Student: The target is a beta/gamma crystallin 'Greek key' domain-containing protein: MKKTALLLSFALIASPAMAISRYNSQSMTCQSARAAIHNEGAVIFRYPSKRVPGMALYDRYVRNSRFCDGNKYAEWTRIPTKDNPSCRVLNCQNIDNLDGMILVPDNSL

The starting antibody Fv has heavy (H:) and light (L:) chains, each numbered sequentially: VH: QVQLVQSGAEVKKPGASVKVSCKAFGYNFIRSEIHWVRQAPGQGLEWVGWIDPKTGDTNYAQKFQGRVTMTRDTSISTAYMELSRLRSDDTAVYYCARQMLSTNYFDIWGQGTMVTVSS VL: DIQMTQSPSSVSASVGDRVTIACRASESVDNDLNWYQQRPGKAPQLLIYAASKLQSGVPSRFSGSGSGTDFTLTINSLQPEDFATYYCQQDYDSPVTFGGGTKLEIK

Backbone model:
């Protein structure tokens, strides 16, 4: 039983505008998965792990870097979808991954 | 300076296999995909597939499924493409190309490897 | 598979001319459309990415436009080094596909 239930109500944790949609990416086409990200700004996709049988992965995917915390940028990655096992989407990664690039890429869906 | 350096030209008989190497210099090899693209003499560009050097995951064009194998050795920053059961219409220049995860295009290409398949 | 159709297949032009090359996708590729230049005997080189963005070091006489299915590469005031073959390429969906190419020849 969580001891902090009253603290959550006090913090106005019920901020509906902060609620993020969750989807099973393998139930969607690549086009519809990308459209969901575009329209909502950020979503969570669930899909099976390739490396660990029976394990599900959950990650947050974004329209562009404005949906990332400071020091992060939207980087290309791939998720499995119904019609495309390698659907290209964006998730937030640390800008240190750019290895001293002068400009942060402005990637967008 | 960033570059991809490929192995030298190959002449093969039909039915043989060829393995082309692509060595990366001047960047973090596992922070990219390596794509393979071929071009038959006088023809356009044809995508063969890609490999993720970090994981070893691959994706091949359907035309090459069952005949192509892409591998890498991260200790020497080198990607490989092996094409088996060669036939005369596999004669082409084979390019490797880098696609950084920070971008969505082929920004650095190898010099190409001519593979000639003739009896 | 997304088919990329380029037109024309070849163009004869003079230094100083303006040339326009078209690329059409069989289905929407959003802005995930790139343009490459290939000189004889050389590997392709990136010119334009994301339909309209110039790669670093590419002269401003090159420009790209379009979205969805219809795209255009424009070369203003042709220079002698621009006589090459040009390819569009989509990276929206697997497999990656290229246009058939447009050969730009000196007249």
């Amino acid at each position: 039983m969580k001891k902090t239930a009253l603290l959550l109500s006090f913090a106005l944790i019920a901020s509906p505008a902060m609620a993020i949609s969750r989807y099973n990416s393998q139930s969607m086409t690549c086009q519809s998965a990308r459209a969901a990200i575009h329209n909502e700004g950020a979503v969570i996709f669930r899909y099976p792990s390739k490396r660990v049988p029976g394990m599900a992965l959950y990650d947050r995917y974004v329209r562009n870097s404005r949906f990332c915390d400071g020091n992060k940028y939207a980087e290309w990655t791939r998720i499995p979808t119904k019609d495309n096992p390698s659907c290209r989407v964006l998730n937030c990664q640390n800008i240190d991954n750019l290895d001293g690039m002068i400009l942060v890429p402005d990637n967008s869906l | 300076q960033v570059q991809l350096v490929q192995s030298g030209a190959e002449v093969k008989k039909p039915g043989a296999s060829v393995k082309v190497s692509c060595k990366a210099f001047g960047y973090n090899f596992i922070r990219s995909e390596i794509h393979w693209v071929r071009q038959a003499p006088g023809q356009g560009l044809e995508w063969v597939g890609w490999i993720d050097p970090k994981t070893g995951d691959t994706n091949y064009a359907q035309k090459f499924q069952g005949r192509v194998t892409m591998t890498r050795d991260t200790s020497i920053s080198t990607a490989y493409m092996e094409l088996s059961r060669l036939r005369s219409d596999d004669t082409a220049v084979y390019y490797c190309a880098r696609q950084m995860l920070s971008t969505n295009y082929f920004d650095i290409w190898g010099q190409g490897t001519m593979v000639t398949v003739s009896s | 598979d997304i088919q990329m159709t380029q037109s024309p297949s070849s163009v004869s032009a003079s230094v100083g001319d303006r040339v326009t090359i078209a690329c059409r996708a069989s289905e929407s590729v959003d802005n995930d459309l790139n343009w490459y230049q290939q000189r004889p005997g050389k590997a392709p080189q990136l010119l334009i990415y994301a339909a309209s963005k110039l790669q670093s070091g590419v002269p401003s006489r090159f420009s790209g436009s379009g979205s969805g299915t219809d795209f255009t590469l424009t070369i203003n005031s042709l220079q002698p080094e621009d006589f090459a073959t040009y390819y569009c390429q989509q990276d929206y969906d697997s497999p990656v596909t290229f246009g058939g190419g447009t050969k730009l020849e000196i007249k």

Tutor: Every structure and outcome we discuss is a computed prediction rather than a measurement.

Student: Compared with the start, does the version with H:p.Arg31Ser, H:p.Glu33Trp, H:p.Trp50Gln and H:p.Gln99Tyr have improved binding?

Tutor: No, predicted binding declines sharply. In the start, H:Arg31 forms a salt bridge with target Glu75, and H:Glu33 with target Arg78 and Arg88. H:Trp50 rests against target Arg78, and H:Gln99 hydrogen-bonds to target Arg88. The variant cannot be placed reliably, plausibly because so much charge pairing disappears.

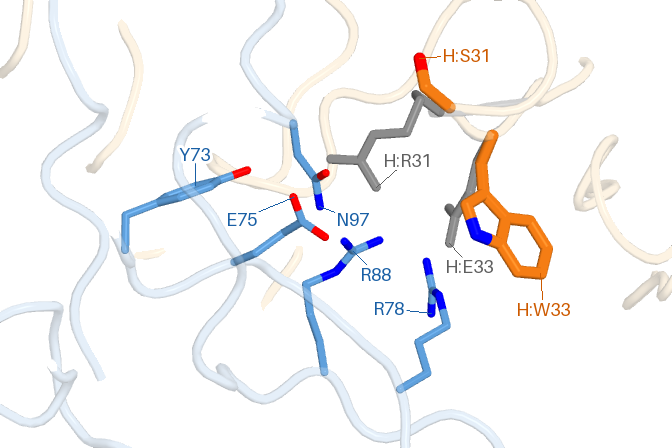
H:p.Arg31Ser and H:p.Glu33Trp are overlaid on the earlier pose near target Glu75, Arg78 and Arg88, with old side chains gray, new ones orange and target residues blue. Throughout, dashed lines are the polar contacts of just the one model drawn; the description keeps to bonds found in a majority of the models.

Student: Do H:p.Glu33Asp and L:p.Asp32Trp improve complementarity at the interface?

Tutor: No, modelled binding worsens greatly, leaving no trustworthy pose. H:Asp33 keeps its charge but has less reach toward the target's arginines, while L:Trp32 removes the acid that pairs with target Arg34. Either could be responsible.

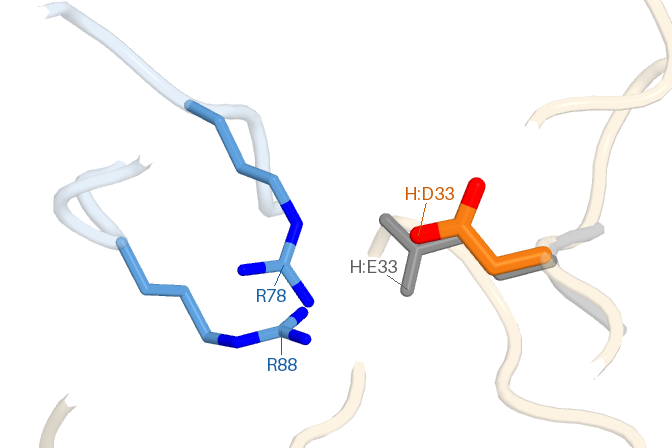
H:p.Glu33Asp is overlaid on the earlier pose beside target Arg78 and Arg88.

Student: Is the variant with H:p.Gln99Asp and H:p.Leu101Asp worse at binding than the running best?

Tutor: Yes, it is predicted to be far worse. H:Leu101 lies against target Glu75 and shares a backbone hydrogen bond with target Trp76. The new contacts are uncertain, but an aspartate there may repel that glutamate.

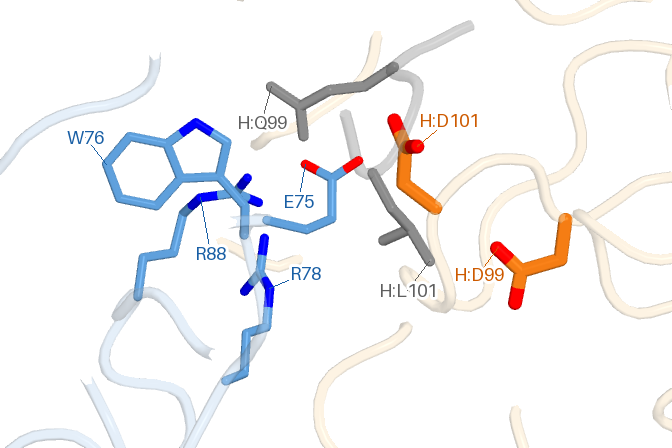
H:p.Leu101Asp and H:p.Gln99Asp appear with target Glu75, Trp76, Arg78 and Arg88.

Student: Do H:p.Arg31Ser and L:p.Tyr92Phe make the binder stick better?

Tutor: No, expected binding is much worse, with no dependable pose. Serine cannot keep the salt bridge to target Glu75. Phenylalanine retains the ring that meets target Arg34, so I suspect the lost charge, although the missing hydroxyl may also matter.

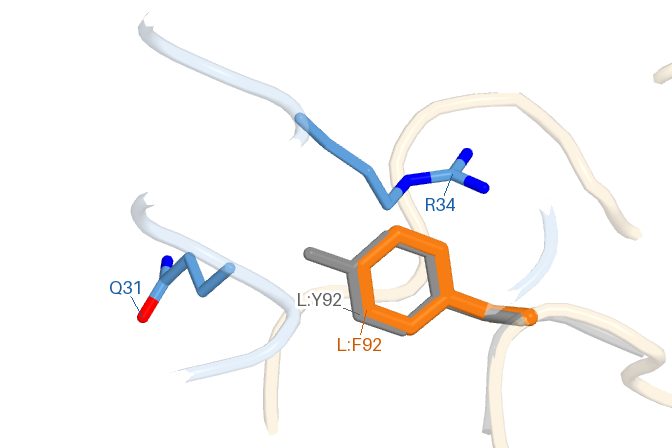
L:p.Tyr92Phe is overlaid on the earlier pose near target Gln31 and Arg34.

Student: How do H:p.Asp52Asn, H:p.Gln99Met, L:p.Asp32Glu and L:p.Asp93Gly affect the favorability of binding?

Tutor: It goes up in the prediction, and this becomes the running best. L:Glu32 keeps the salt bridge to target Arg34 with a longer side chain. H:Met99 and L:Gly93 give up hydrogen bonds to target Arg88 and Asn84, respectively, and H:52 has no stable contact before or after. These contacts do not explain the gain.

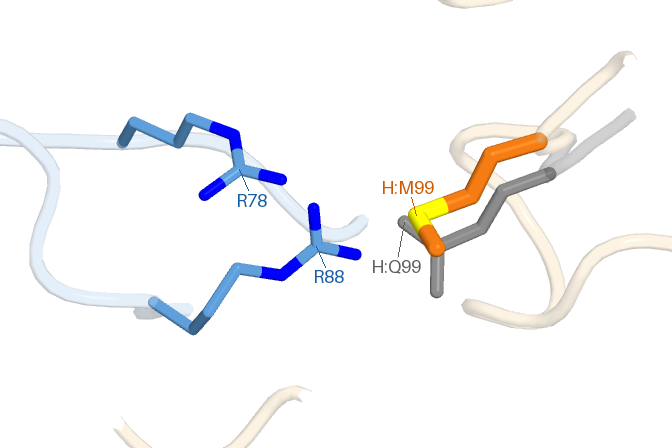
H:p.Gln99Met appears with target Arg78 and Arg88.

Student: Against that new running best, is binding improved by H:p.Asn28Lys, H:p.Arg31Leu, H:p.Glu33Asp and L:p.Tyr92Glu?

Tutor: No, computed binding declines steeply, and the pose is unresolved. H:Asn28 only grazes target Asp99. Likelier causes are losing the charge facing target Glu75, shortening the acid facing target Arg78 and Arg88, or removing the ring against target Arg34.

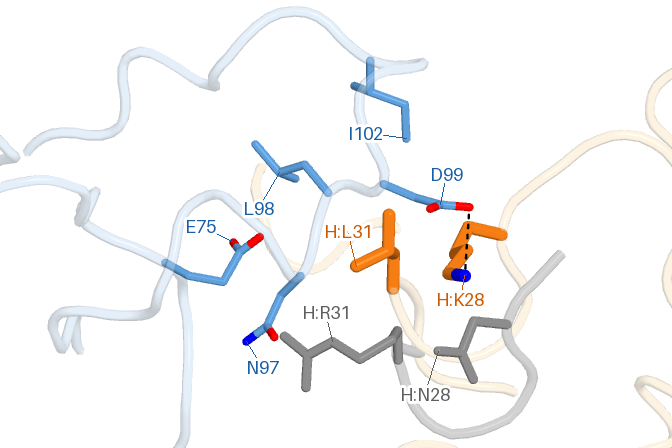
H:p.Arg31Leu and H:p.Asn28Lys appear with target Glu75, Asn97 and Asp99.

Student: Do H:p.Leu101Thr and H:p.Thr103Phe give a better fit to the target?

Tutor: No, predicted binding is essentially unchanged. H:Thr101 keeps leucine's contacts and adds a hydrogen bond to target Glu75. H:Phe103 settles against target Met101 and Pro105, where threonine makes little contact. The extra contacts bring no clear benefit, so neither mutation is kept.

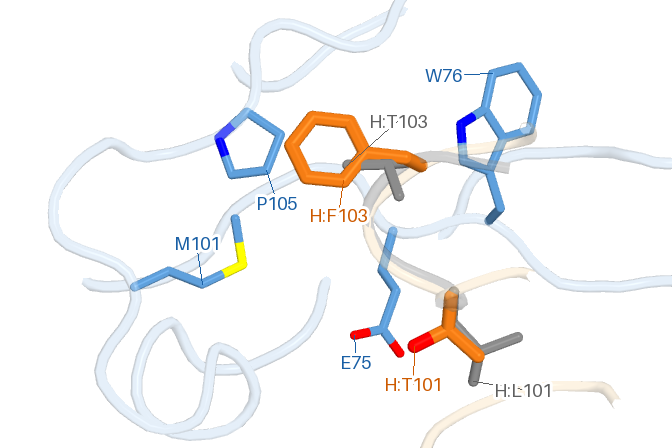
H:p.Leu101Thr and H:p.Thr103Phe appear with target Glu75, Trp76, Met101 and Pro105.

Student: Is binding worse with H:p.Tyr27Asn, H:p.Arg31Leu, H:p.Leu101Ala and L:p.Asp30Glu?

Tutor: Yes, far worse in the model, with no reliable placement. H:Tyr27 and L:Asp30 have little direct contact to lose at this stage. The other mutations remove a salt bridge and trim the packing at target Glu75, which may explain the drop.

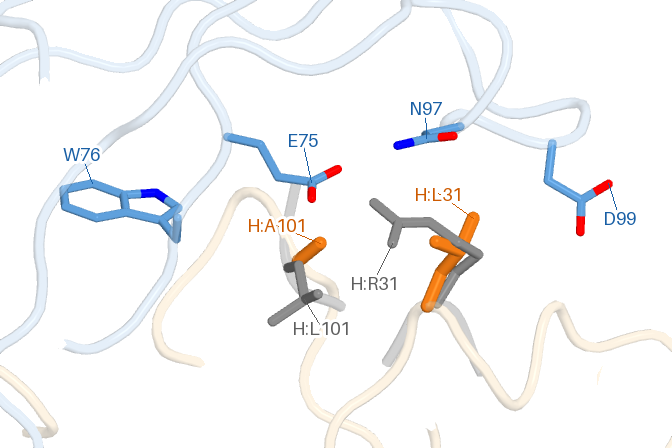
H:p.Arg31Leu and H:p.Leu101Ala are overlaid on the earlier pose near target Glu75, Trp76 and Asn97.

Student: Does the binder hold on better with H:p.Glu33Trp and H:p.Met99Glu?

Tutor: No, predicted binding is much worse, and no convincing pose emerges. A bulky neutral ring replaces the acid paired with target Arg78 and Arg88. H:Met99 only brushes those arginines, and putting an acid there apparently cannot compensate.

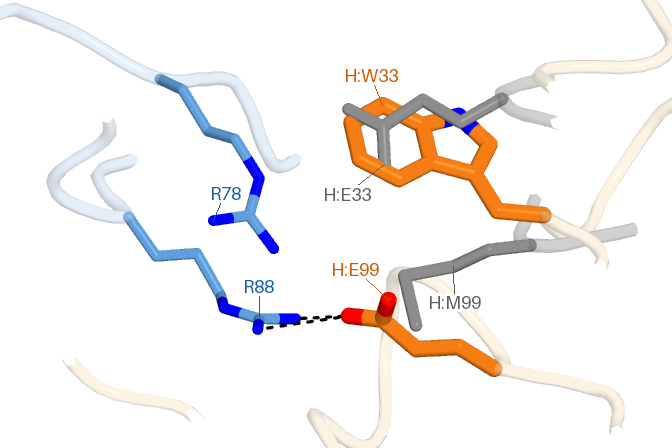
H:p.Glu33Trp and H:p.Met99Glu appear with target Arg78 and Arg88.

Student: What happens to the favorability of binding with H:p.Tyr27Gly, H:p.Arg31Gly, L:p.Asp30Asn and L:p.Ser94Lys?

Tutor: It is computed to go down a long way. Without a credible pose, the reasons are tentative: the bridge to target Glu75 is lost, and the glycines may loosen their loop. L:Ser94 skims target Asn84 and Ser86, so lysine there also brings positive charge toward an arginine-rich surface.

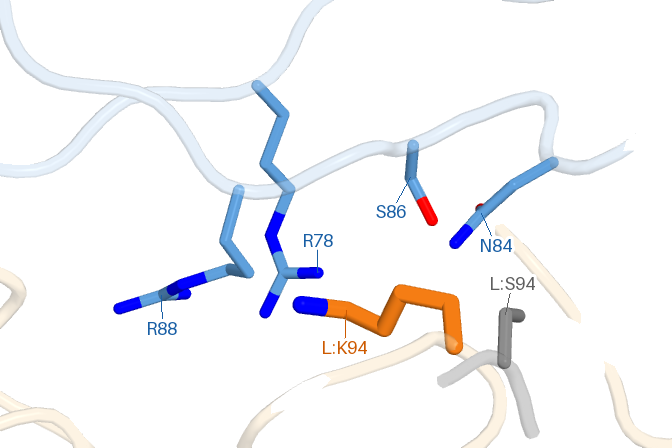
L:p.Ser94Lys is overlaid on the earlier pose near target Arg78, Asn84, Ser86 and Arg88.

Student: Does the version with H:p.Ser102Tyr and L:p.Tyr92Ile improve on the running best?

Tutor: No, predicted binding is on a par, and neither is kept. H:Tyr102 retains serine's contacts with target Tyr73 and Asn107 and also reaches target Leu98, Met101 and Pro105. L:Ile92 still meets target Arg34 and adds a backbone hydrogen bond to target Asn84. Meanwhile, a hydrogen bond to target Arg88 passes from H:Asn104 to the H:Thr103 backbone.

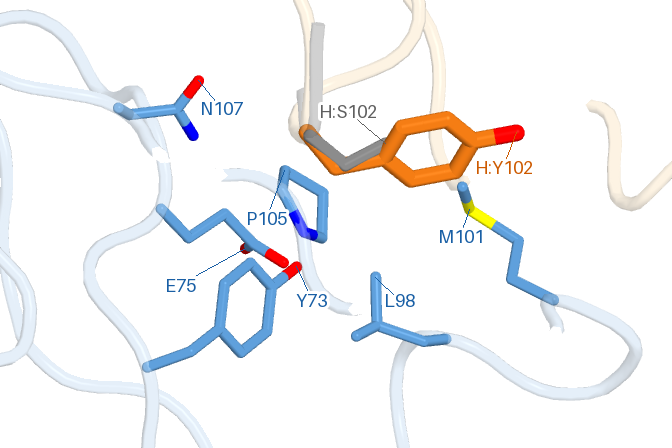
H:p.Ser102Tyr appears with target Tyr73, Leu98, Met101, Pro105 and Asn107.

Student: Do H:p.Asn104Ser and L:p.Asp91Gln improve complementarity?

Tutor: Yes, modelled binding improves, and both join the running best. The smaller H:Ser104 still touches target Trp76 and hydrogen-bonds to target Arg88. L:Gln91 trades salt bridges with target Arg78 and Arg88 for a backbone hydrogen bond to the latter, which now also pairs with L:Glu32. That arginine may be better accommodated, though neither mutation can be credited alone.

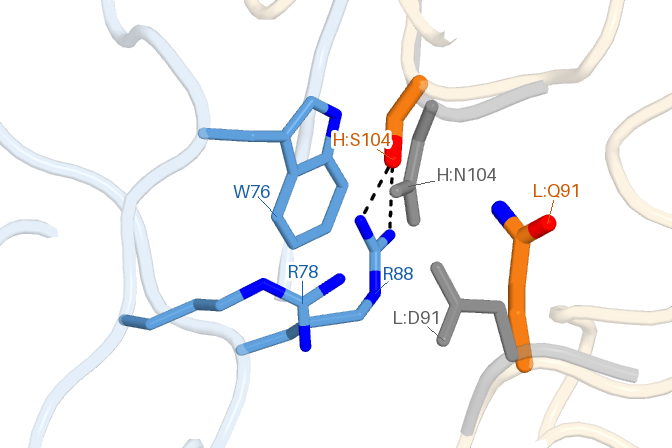
H:p.Asn104Ser and L:p.Asp91Gln appear with target Trp76, Arg78 and Arg88.

Student: Is the variant with H:p.Glu33Gln, H:p.Trp50Glu, H:p.Thr103Tyr and L:p.Glu32His a worse binder?

Tutor: Yes, it is predicted to be far worse, and its placement is uncertain. It loses the acids paired with target Arg78, Arg34 and Arg88, along with the tryptophan against target Arg78. That probably matters more than changing the lightly engaged H:Thr103.

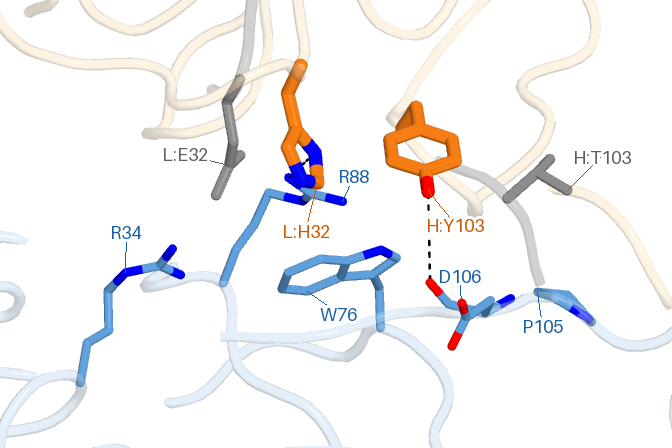
L:p.Glu32His and H:p.Thr103Tyr appear with target Arg34, Trp76, Arg88 and Pro105.

Student: Do H:p.Glu33Ala, H:p.Ser102Tyr, H:p.Thr103Glu and L:p.Gln91Asp make it stick better?

Tutor: No, expected binding is much worse, without a settled pose. H:Tyr102 and L:Asp91 are tolerated in earlier rounds, so suspicion falls on losing the H:Glu33 bridge to target Arg78, or on adding charge near target Trp76 and Pro105.

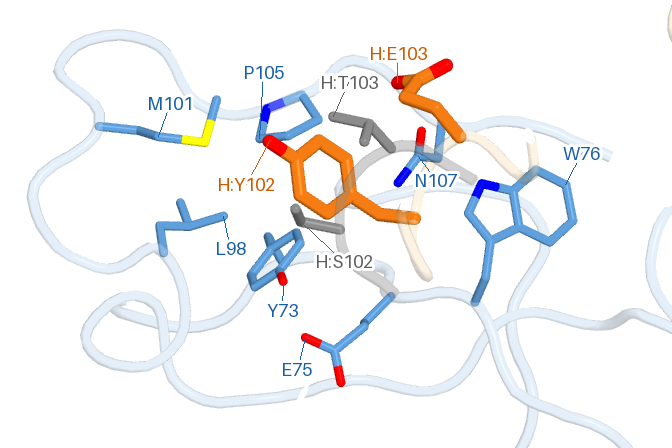
H:p.Ser102Tyr and H:p.Thr103Glu are overlaid on the earlier pose near target Tyr73, Trp76 and Pro105.

Student: How is the favorability of binding affected by H:p.Arg31Thr and H:p.Leu101Val?

Tutor: It goes down in the prediction. H:Val101 preserves leucine's contacts. H:Thr31 loses the salt bridge to target Glu75 and a hydrogen bond to the backbone of target Asn97, keeping only glancing contacts, so it is the likelier cause.

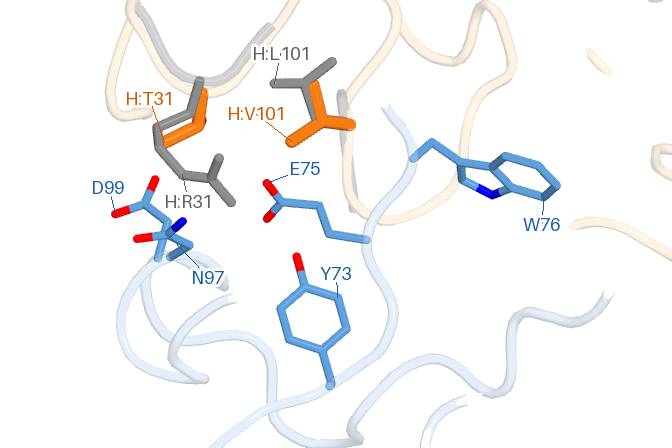
H:p.Arg31Thr and H:p.Leu101Val appear with target Glu75, Trp76 and Asn97.

Student: Compared with the running best, do H:p.Leu101Phe and L:p.Pro95Thr improve binding?

Tutor: Yes, predicted binding improves, and both are carried forward. Like leucine, H:Phe101 lies against target Glu75 and keeps the backbone bond to target Trp76. L:95 makes no lasting contact in either form, but L:Glu32 gains packing against target Arg34 and Arg88. The larger ring or a subtle light-chain adjustment could be helping.

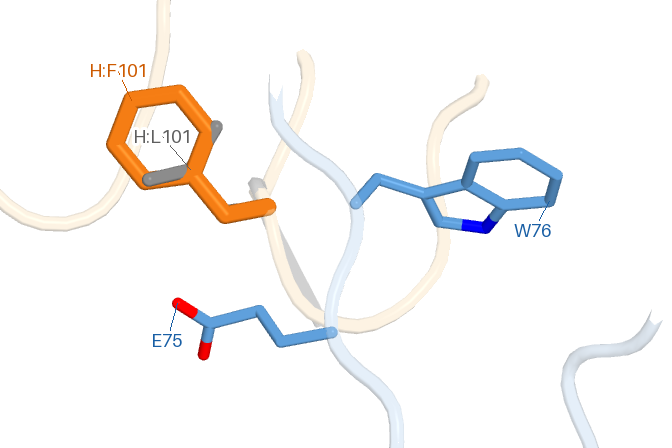
H:p.Leu101Phe appears with target Glu75 and Trp76.

Student: Do H:p.Arg31Tyr and L:p.Gly93Glu improve the fit at the interface?

Tutor: No, computed binding worsens. H:Tyr31 lies against target Asn97 and Asp99, and the H:Asn28 backbone gains a hydrogen bond to the latter, but these apparently cannot replace the bridge to target Glu75. L:Glu93, like glycine, hardly reaches target Asn84, while L:Glu32 loses its packing against target Arg34.

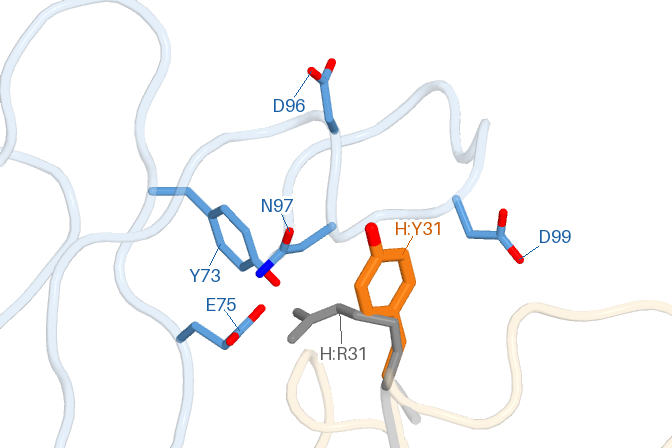
H:p.Arg31Tyr appears with target Glu75, Asn97 and Asp99.

Student: Is the variant with H:p.Ser102Phe and L:p.Gly93Glu worse than the running best?

Tutor: Yes, its predicted binding is far worse. H:Phe102 adds the same contacts as the tolerated tyrosine, which points toward L:Glu93. That residue now touches target Cys30 and forms a backbone bond with target Arg88, but sits near the like charge of target Asp83. The salt bridge that L:Asp30 makes with target Arg34 in the running best also disappears, as does some packing by L:Glu32 and H:Ser104. Repulsion and a shifted loop are plausible causes.

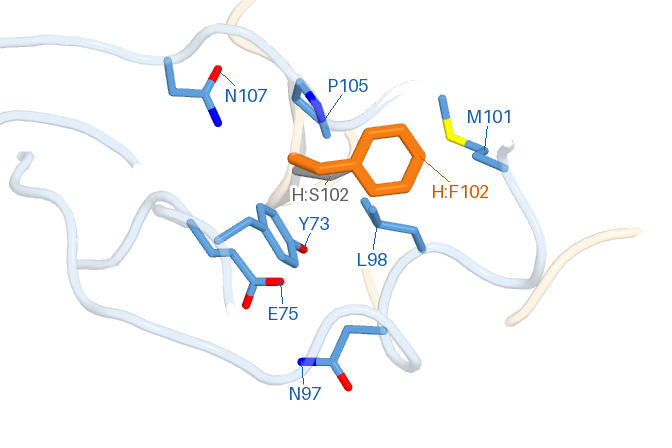
H:p.Ser102Phe appears with target Tyr73, Leu98, Met101 and Pro105.

Student: Which design is best overall?

Tutor: The one from round sixteen, which is predicted to bind far better than the start: VH: QVQLVQSGAEVKKPGASVKVSCKAFGYNFIRSEIHWVRQAPGQGLEWVGWINPKTGDTNYAQKFQGRVTMTRDTSISTAYMELSRLRSDDTAVYYCARMMFSTSYFDIWGQGTMVTVSS VL: DIQMTQSPSSVSASVGDRVTIACRASESVDNELNWYQQRPGKAPQLLIYAASKLQSGVPSRFSGSGSGTDFTLTINSLQPEDFATYYCQQQYGSTVTFGGGTKLEIK

It carries H:p.Asp52Asn, H:p.Gln99Met, H:p.Leu101Phe, H:p.Asn104Ser, L:p.Asp32Glu, L:p.Asp91Gln, L:p.Asp93Gly and L:p.Pro95Thr.

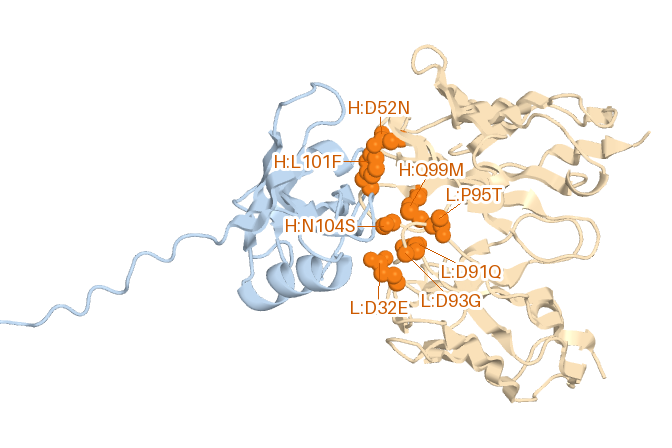
The final complex shows the target in pale blue and the binder in pale orange, with side chains that differ from the start as orange spheres.

Student: What does this target want from a binder?

Tutor: The predictions favor precisely placed charges: H:Arg31 for target Glu75, H:Glu33 for target Arg78, and L:Glu32 for target Arg34 and Arg88. Aromatic rings accompany them, with H:Phe101 against target Glu75, H:Trp50 against target Arg78 and L:Tyr92 against target Arg34. The third heavy-chain loop adds backbone hydrogen bonds from H:101 and H:102 to target Trp76 and Asn107, while the neutral pair H:Ser104 and L:Gln91 suits target Arg88.

They argue against replacing H:Arg31 or H:Glu33, since every variant doing so fares worse, although always alongside other mutations. The same holds for removing the acid at L:32. Extra bulk at H:102 or H:103 brings no clear gain, and variants adding acids at H:99, H:101, H:103 or L:93 all lose ground. Even on this arginine-rich surface, the predictions favor keeping well-placed salt bridges over adding more negative charge.